# Nanobody substitutions against translation initiation factor IF-1

The target was translation initiation factor IF-1 from Candidatus Absconditabacteria.

Target sequence: MSNQDAIVVEGVVEKILGGGDYQIKIDDMDMVVKAYASGKIKKNNIKIIEGDRVQVELNEYDPQKGRIIYRSNISK

Starting nanobody, numbered sequentially along the chain: QVQLQESGGGLVQAGGSLRLSCAASGRTSSIYLMGWFRQAPGKEREFVAAIVLRVGTTNYADSVKGRFTISRDNAKNTVYLQMNSLKPEDTAVYYCAALVPTPGRPATYYWGQGTQVTVSS

Every structure and every effect on binding below came from a computer prediction of the interface, and none was measured.

## L99->F, P106->N

Computed against the starting design, the initial lead, L99->F with P106->N was strongly negative for binding. In the binder's CDR3, L99 had rested against target V9 and P106 against target E10. The mutant could not be placed reliably on the target, so the effects of a bulkier ring at 99 and a polar amide at 106 could not be separated. Neither was kept.

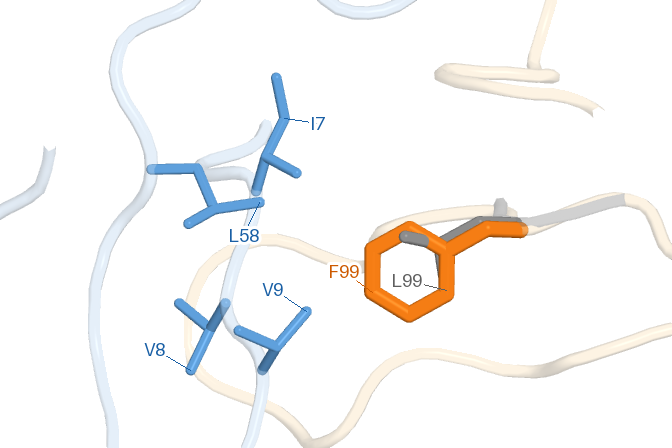
L99->F, with the mutant laid onto the earlier design's pose, showing the old side chain in gray, the new one in orange and target I7, V8, V9 and L58 in blue. In every panel, a dashed line is a polar contact in that particular model; the text counts only contacts that most of the models share.

## P101->T

Of the current lead and the P101->T mutant, the better predicted binder was the lead, which stayed. This CDR3 proline had only grazed target D5, A6 and I7, yet replacing it left the binding mode uncertain. Proline restricts the backbone, so its value may have lain in shaping the loop.

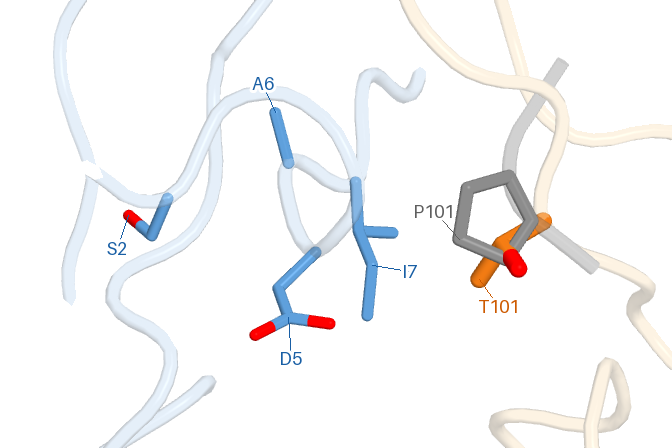
P101->T beside target S2, D5, A6 and I7.

## S29->F, S30->L, V52->I

With S29->F, S30->L and V52->I on the binder, predicted binding went down, and the lead was retained. The CDR1 serines had made no consistent target contact, while V52 in CDR2 had sat against target P63. All the replacements added hydrophobic bulk, but without a dependable model of the complex the loss could not be traced.

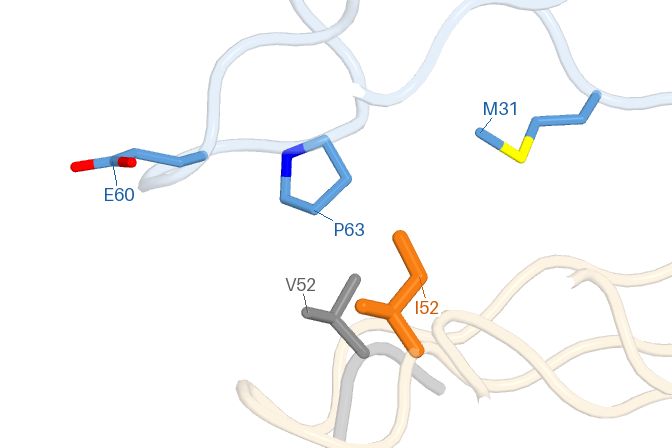
V52->I beside target M31, E60 and P63.

## L33->N, L99->A, P106->T

L33->N, L99->A and P106->T likely made the binder much looser in the prediction, and were dropped. L33 in CDR1 had brushed target M29, while L99 and P106 had met target V9 and E10. No clear binding arrangement emerged. Each replacement was smaller or more polar, so lost nonpolar contact was a plausible cause.

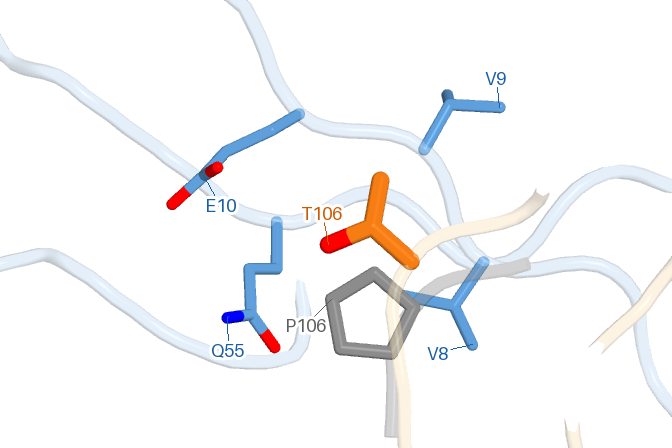
P106->T beside target V8, V9, E10 and Q55.

## V55->I, T57->S, A107->G

According to the prediction, V55->I, T57->S and A107->G made the binder worse at holding the target. In CDR2, V55 had lain against target Y61, and T57 had hydrogen-bonded to that residue's backbone. A107 in CDR3 had shared a backbone hydrogen bond with target V8. Glycine could still form that bond but might have loosened the loop, although the mutant's placement was too uncertain to tell. The lead stood.

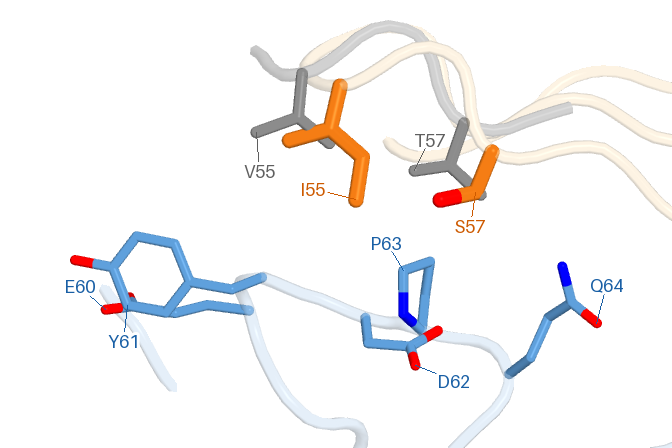
T57->S and V55->I beside target E60, Y61, D62, P63 and Q64.

## T57->K, L99->R, P103->Y

The binder with T57->K, L99->R and P103->Y was expected to bind far less avidly than the current lead, and was set aside. It lacked the threonine bonded to target Y61, the leucine against target V9 and a CDR3 proline that had skimmed target D5. Despite nearby acidic target residues, adding positive charges in this combination produced no reliable complex.

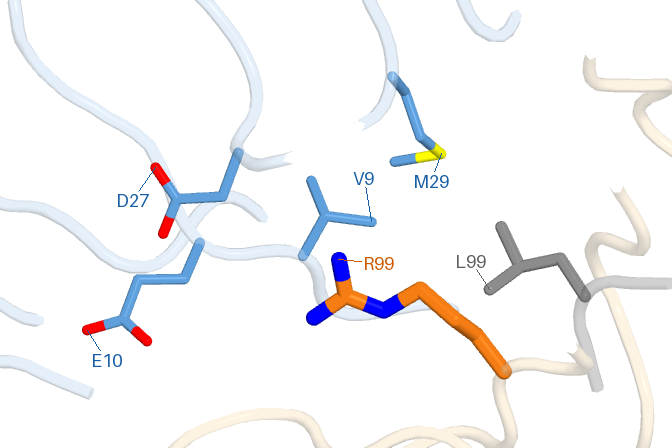
L99->R beside target V9, E10, D27 and M29.

## Y32->F, P106->L, Y109->W

Computed against the current lead, Y32->F, P106->L and Y109->W together were positive for binding, and this mutant became the lead. In CDR1, Y32 had contacted target I7 and E60 and hydrogen-bonded to the backbone of target N59. F32, without the hydroxyl, sat among nonpolar target I7, L58 and P63. L106 reached beyond target E10 to V8, V9 and Q55. W109 kept the tyrosine's contact with target M29 but not that with D28.

The binder also shifted. Its R54 gained target Y61 and its V55 gained P63, while framework F37 left target M29 and T57 lost its bond to Y61. Better nonpolar fit may have outweighed the lost hydrogen bonds, but no single substitution could be credited.

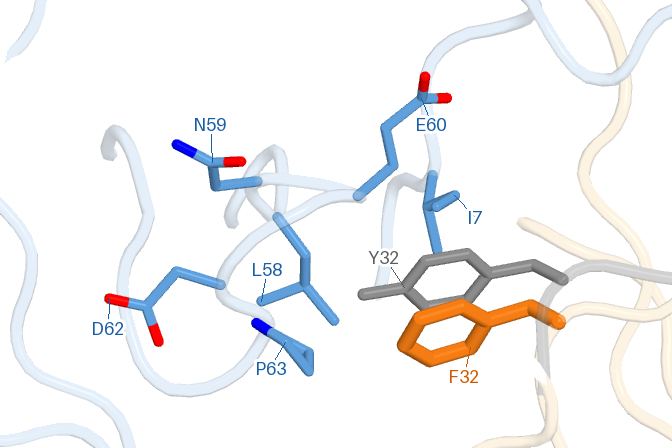
Y32->F beside target I7, L58, N59, E60, D62 and P63.

## L53->R, N59->Y

Between the current lead and the mutant with L53->R and N59->Y, the better predicted binder was the mutant, which took over as lead. Both positions lay in CDR2. Neither leucine nor arginine at 53 touched the target consistently, and both asparagine and tyrosine at 59 met target M31. An aromatic ring can offer methionine a broader surface, but the unchanged contacts did not establish which substitution helped.

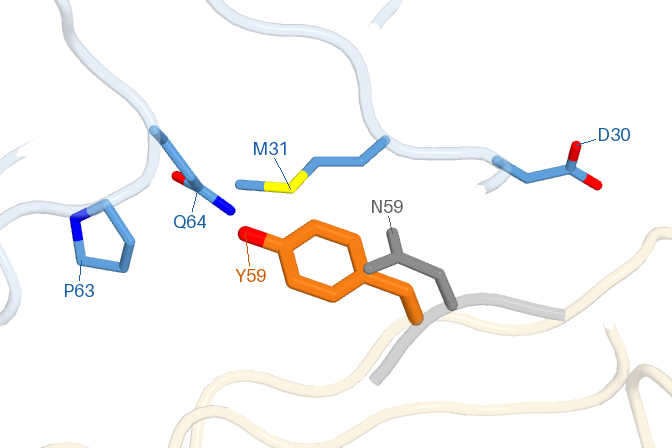
Binder N59->Y beside target D30, M31, P63 and Q64.

## V55->K, T57->M

With V55->K and T57->M on the binder, predicted binding fell sharply, and neither was kept. V55 had covered target Y61 and P63. K55 still met Y61 and hydrogen-bonded to its backbone, but lost P63. M57 leaned on target P63, where threonine had only brushed P63 and Q64. These longer side chains may have fitted the target loop poorly despite the new bond.

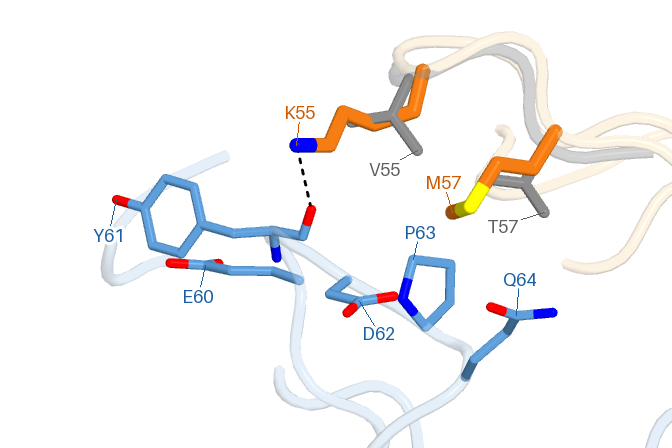
V55->K and T57->M beside target E60, Y61, D62, P63 and Q64.

## L106->Q, A107->T

L106->Q with A107->T was predicted to make a much looser binder, so the lead stayed. Glutamine kept none of leucine's steady contacts with target V8, V9, E10 and Q55. T107 hydrogen-bonded to the backbone of target V8, as alanine had, and binder R105 gained a salt bridge to target E57. The new charge pair apparently could not compensate, and the lost leucine packing was the most visible cost.

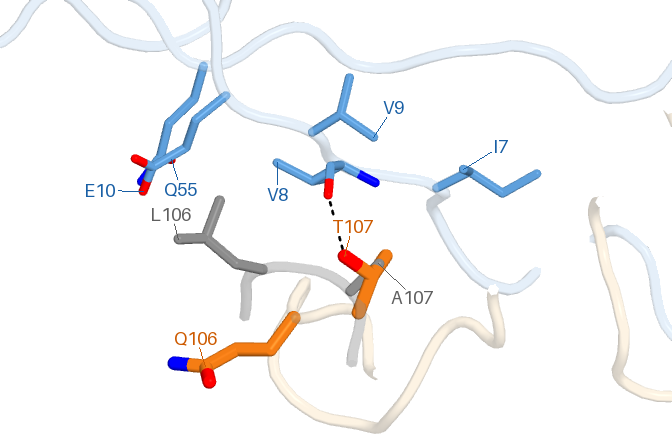
L106->Q and A107->T beside target I7, V8, V9, E10 and Q55.

## L33->S

According to the prediction, L33->S made the binder far worse at holding the target, and it was discarded. In the current lead, L33 pressed against target M29. With serine there, no trustworthy complex emerged. Since this substitution stood alone, it suggested that a small polar group could not replace leucine, either against the methionine or in supporting the binder's own loops.

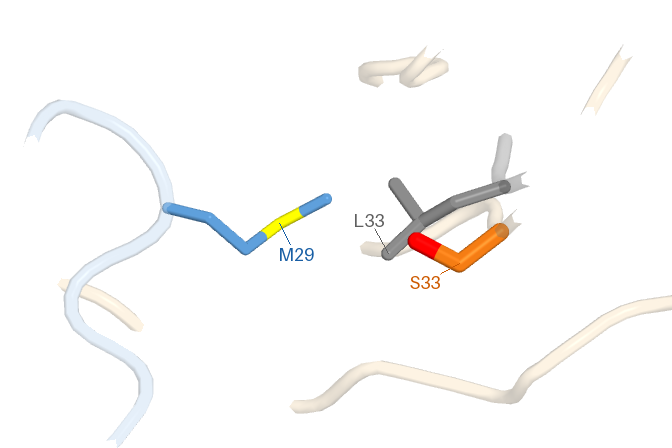
L33->S beside target M29.

## L33->I, V52->S, V55->P

The binder with L33->I, V52->S and V55->P was expected to bind far less avidly, leaving the lead unchanged. I33 only skimmed target M29 and M31, where leucine had sat firmly on M29. S52 still met target P63, but P55 kept only Y61 and let go of P63. Binder R54 also lost its packing against target E60. Several weakened contacts may have added up.

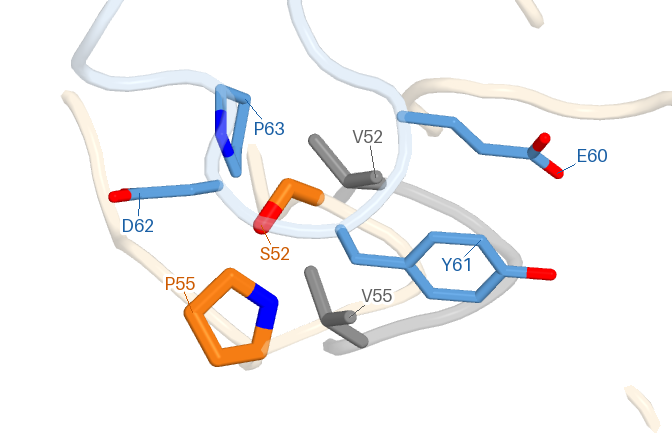
V55->P and V52->S beside target E60, Y61, D62 and P63.

## L106->F

Computed against the current lead, L106->F was strongly negative for binding and was not kept. Phenylalanine met target V8, V9, E10 and Q55, just as leucine had. Elsewhere, binder T57 gained target Q64 and binder F37 lost target D28. These contacts did not explain so large a drop, though a broad, rigid ring may have suited the strand surface less well.

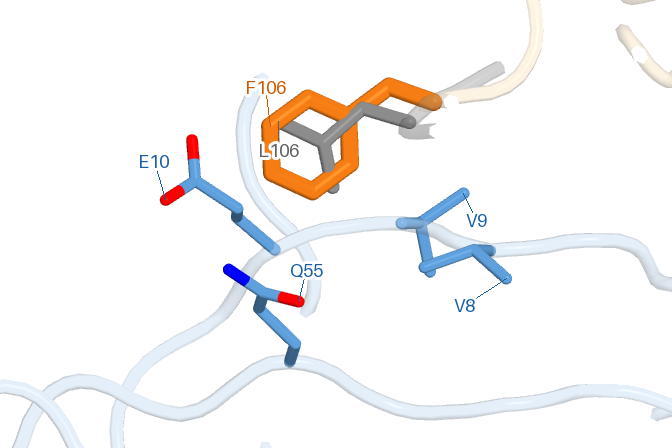
L106->F beside target V8, V9, E10 and Q55.

## R54->S, Y59->V, L106->M

Of the current lead and the mutant with R54->S, Y59->V and L106->M, the lead was by far the better predicted binder and remained in place. R54 in CDR2 had lain along target E60 and Y61, with a salt bridge to E60 and a hydrogen bond to Y61. Serine kept none of this. V59 traded target M31 for P63 and Q64, while M106 retained leucine's partners.

Elsewhere, binder F37, T57 and L99 regained their original contacts, while F32 lost target L58, L33 lost M29 and V55 lost P63. The missing salt bridge and rearranged packing could both have contributed.

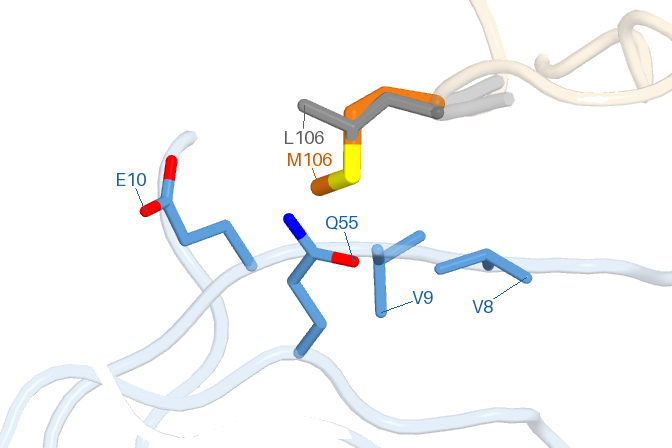
L106->M beside target V8, V9, E10 and Q55.

## T102->Q

With T102->Q on the binder, predicted binding went up, and the mutant became the current lead. This CDR3 threonine had made no lasting target contact, and glutamine only grazed target A6. Binder W109 gained a hydrogen bond to target D28, while binder R54 lost its bond to target Y61. The benefit may have been indirect, through a small adjustment of CDR3.

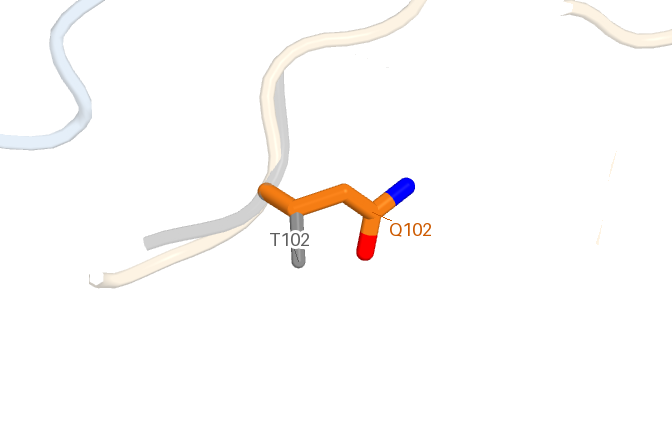
T102->Q, with no target residue near enough to be drawn.

## R54->S, V55->I, L106->I

R54->S, V55->I and L106->I likely made the modelled binder looser, and were not carried forward. This time S54 stayed against target E60 and Y61 and hydrogen-bonded to the E60 backbone, but could not replace the salt bridge. Both isoleucines kept their predecessors' partners, while binder W109 lost its bond to target D28. The lost polar interactions offered a possible explanation, though altered side-chain shape could also have mattered.

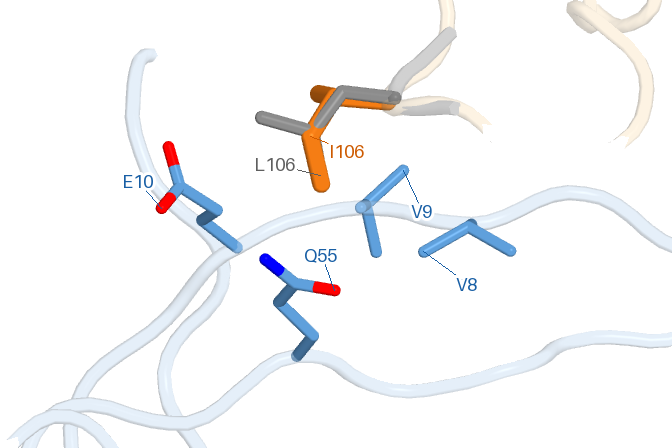
L106->I beside target V8, V9, E10 and Q55.

## Y59->H, P103->L

According to the prediction, Y59->H with P103->L made the binder worse at holding the target, and the lead was kept. H59 still met target M31, though with a smaller, more polar ring. L103 lost the proline's faint contact with target D5. Binder R54 recovered its bond to target Y61, but binder F32 lost contact with M31. Poorer coverage of that methionine or a more flexible CDR3 could have been responsible.

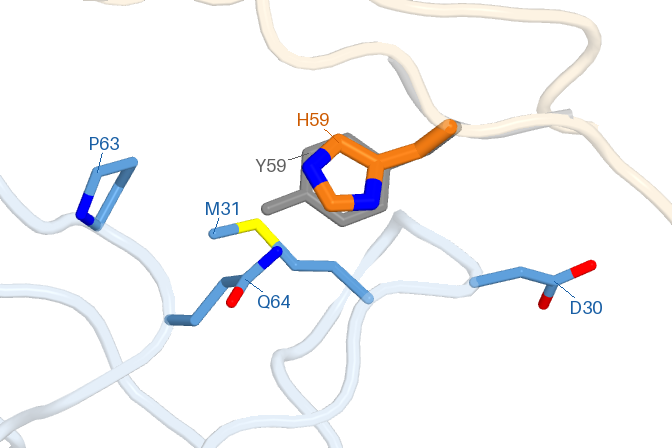
Y59->H beside target D30, M31, P63 and Q64.

## V55->T, Y59->D, P101->I

The binder with V55->T, Y59->D and P101->I was expected to bind far less avidly, and was dropped. The original residues had contacted target Y61 and P63, M31, and I7, respectively, and the mutant found no well-defined position. Aspartate near target D30 may have been repelled, and the proline whose replacement had earlier proved costly was again missing.

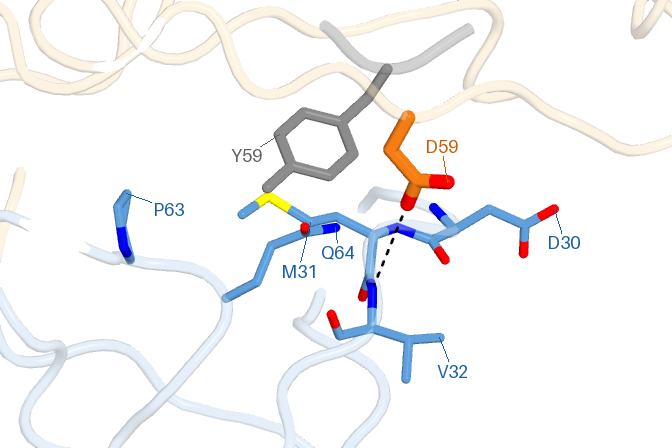
Y59->D beside target D30, M31, V32, P63 and Q64.

## L33->Y, T57->L

Computed against the current lead, L33->Y with T57->L was strongly negative for binding, and the lead stood. Y33 reached target M31 as well as M29, and L57 settled against target P63 and Q64, which threonine had only brushed. Binder F32 gained target N59, R53 formed a salt bridge with target E60, and R54 bonded to target Y61. However, F32 lost M31 and W109 lost its bond to target D28. The added bulk may have displaced better-fitting contacts.

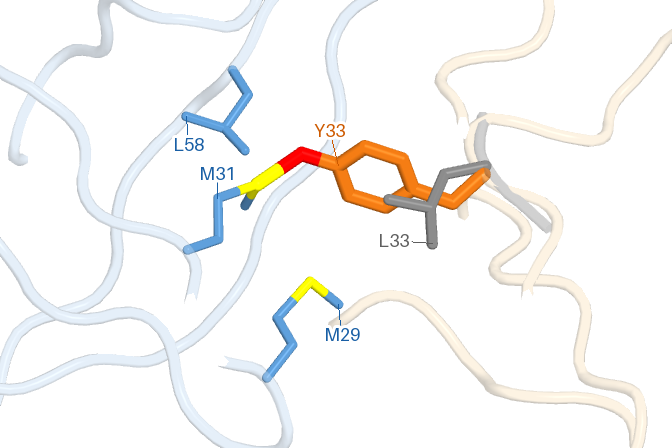
L33->Y beside target M29, M31 and L58.

## The final design

The best design carried Y32->F, L53->R, N59->Y, T102->Q, P106->L and Y109->W. It was predicted to bind far better than the start, with a confidently modelled interface.

Final sequence: QVQLQESGGGLVQAGGSLRLSCAASGRTSSIFLMGWFRQAPGKEREFVAAIVRRVGTTYYADSVKGRFTISRDNAKNTVYLQMNSLKPEDTAVYYCAALVPQPGRLATWYWGQGTQVTVSS

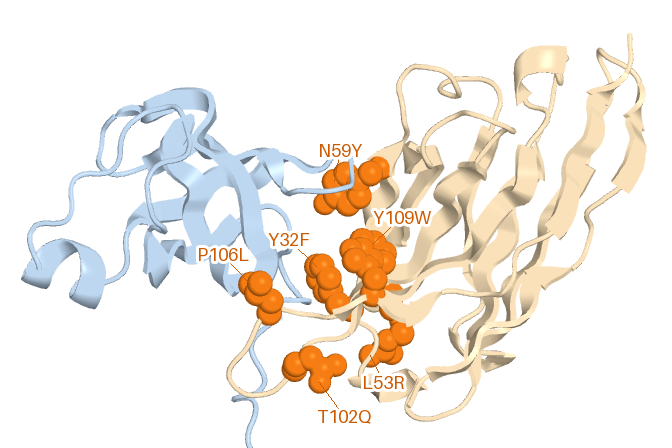
The whole final complex, with the target in pale blue, the binder in pale orange and side chains that differ from the start as orange spheres.

## What this target wants from a binder

The predictions favored closely fitted nonpolar side chains supported by a few polar bonds. Along the target's strands, they favored binder L106 against V8, V9, E10 and Q55, the A107 backbone bonded to V8, and P101 against I7. Binder F32 spanned target I7, M31, L58, E60 and P63. Glutamine at binder 102 helped despite minimal contact.

Around target M29 and M31, the preferred binder residues were L33, aromatic Y59 and W109, which also bonded to target D28. Framework F37 met target D28, and F47 met M29 and D30. At the target's E60 to P63 loop, the models favored positively charged R54 opposite E60, with compact V52 against P63 and V55 against Y61 and P63. Binder D62 remained near like-charged target D30, a possible liability that went untested.

The clearest substitutions to avoid, each unfavorable alone in the predictions, were L33->S, P101->T and L106->F. Removing R54, lengthening residue 57, replacing L99 or V55, and shrinking Y59 also fared poorly, though only in combinations. Overall, the predictions favored preserving side-chain shape and loop geometry over simply adding bulk or contacts.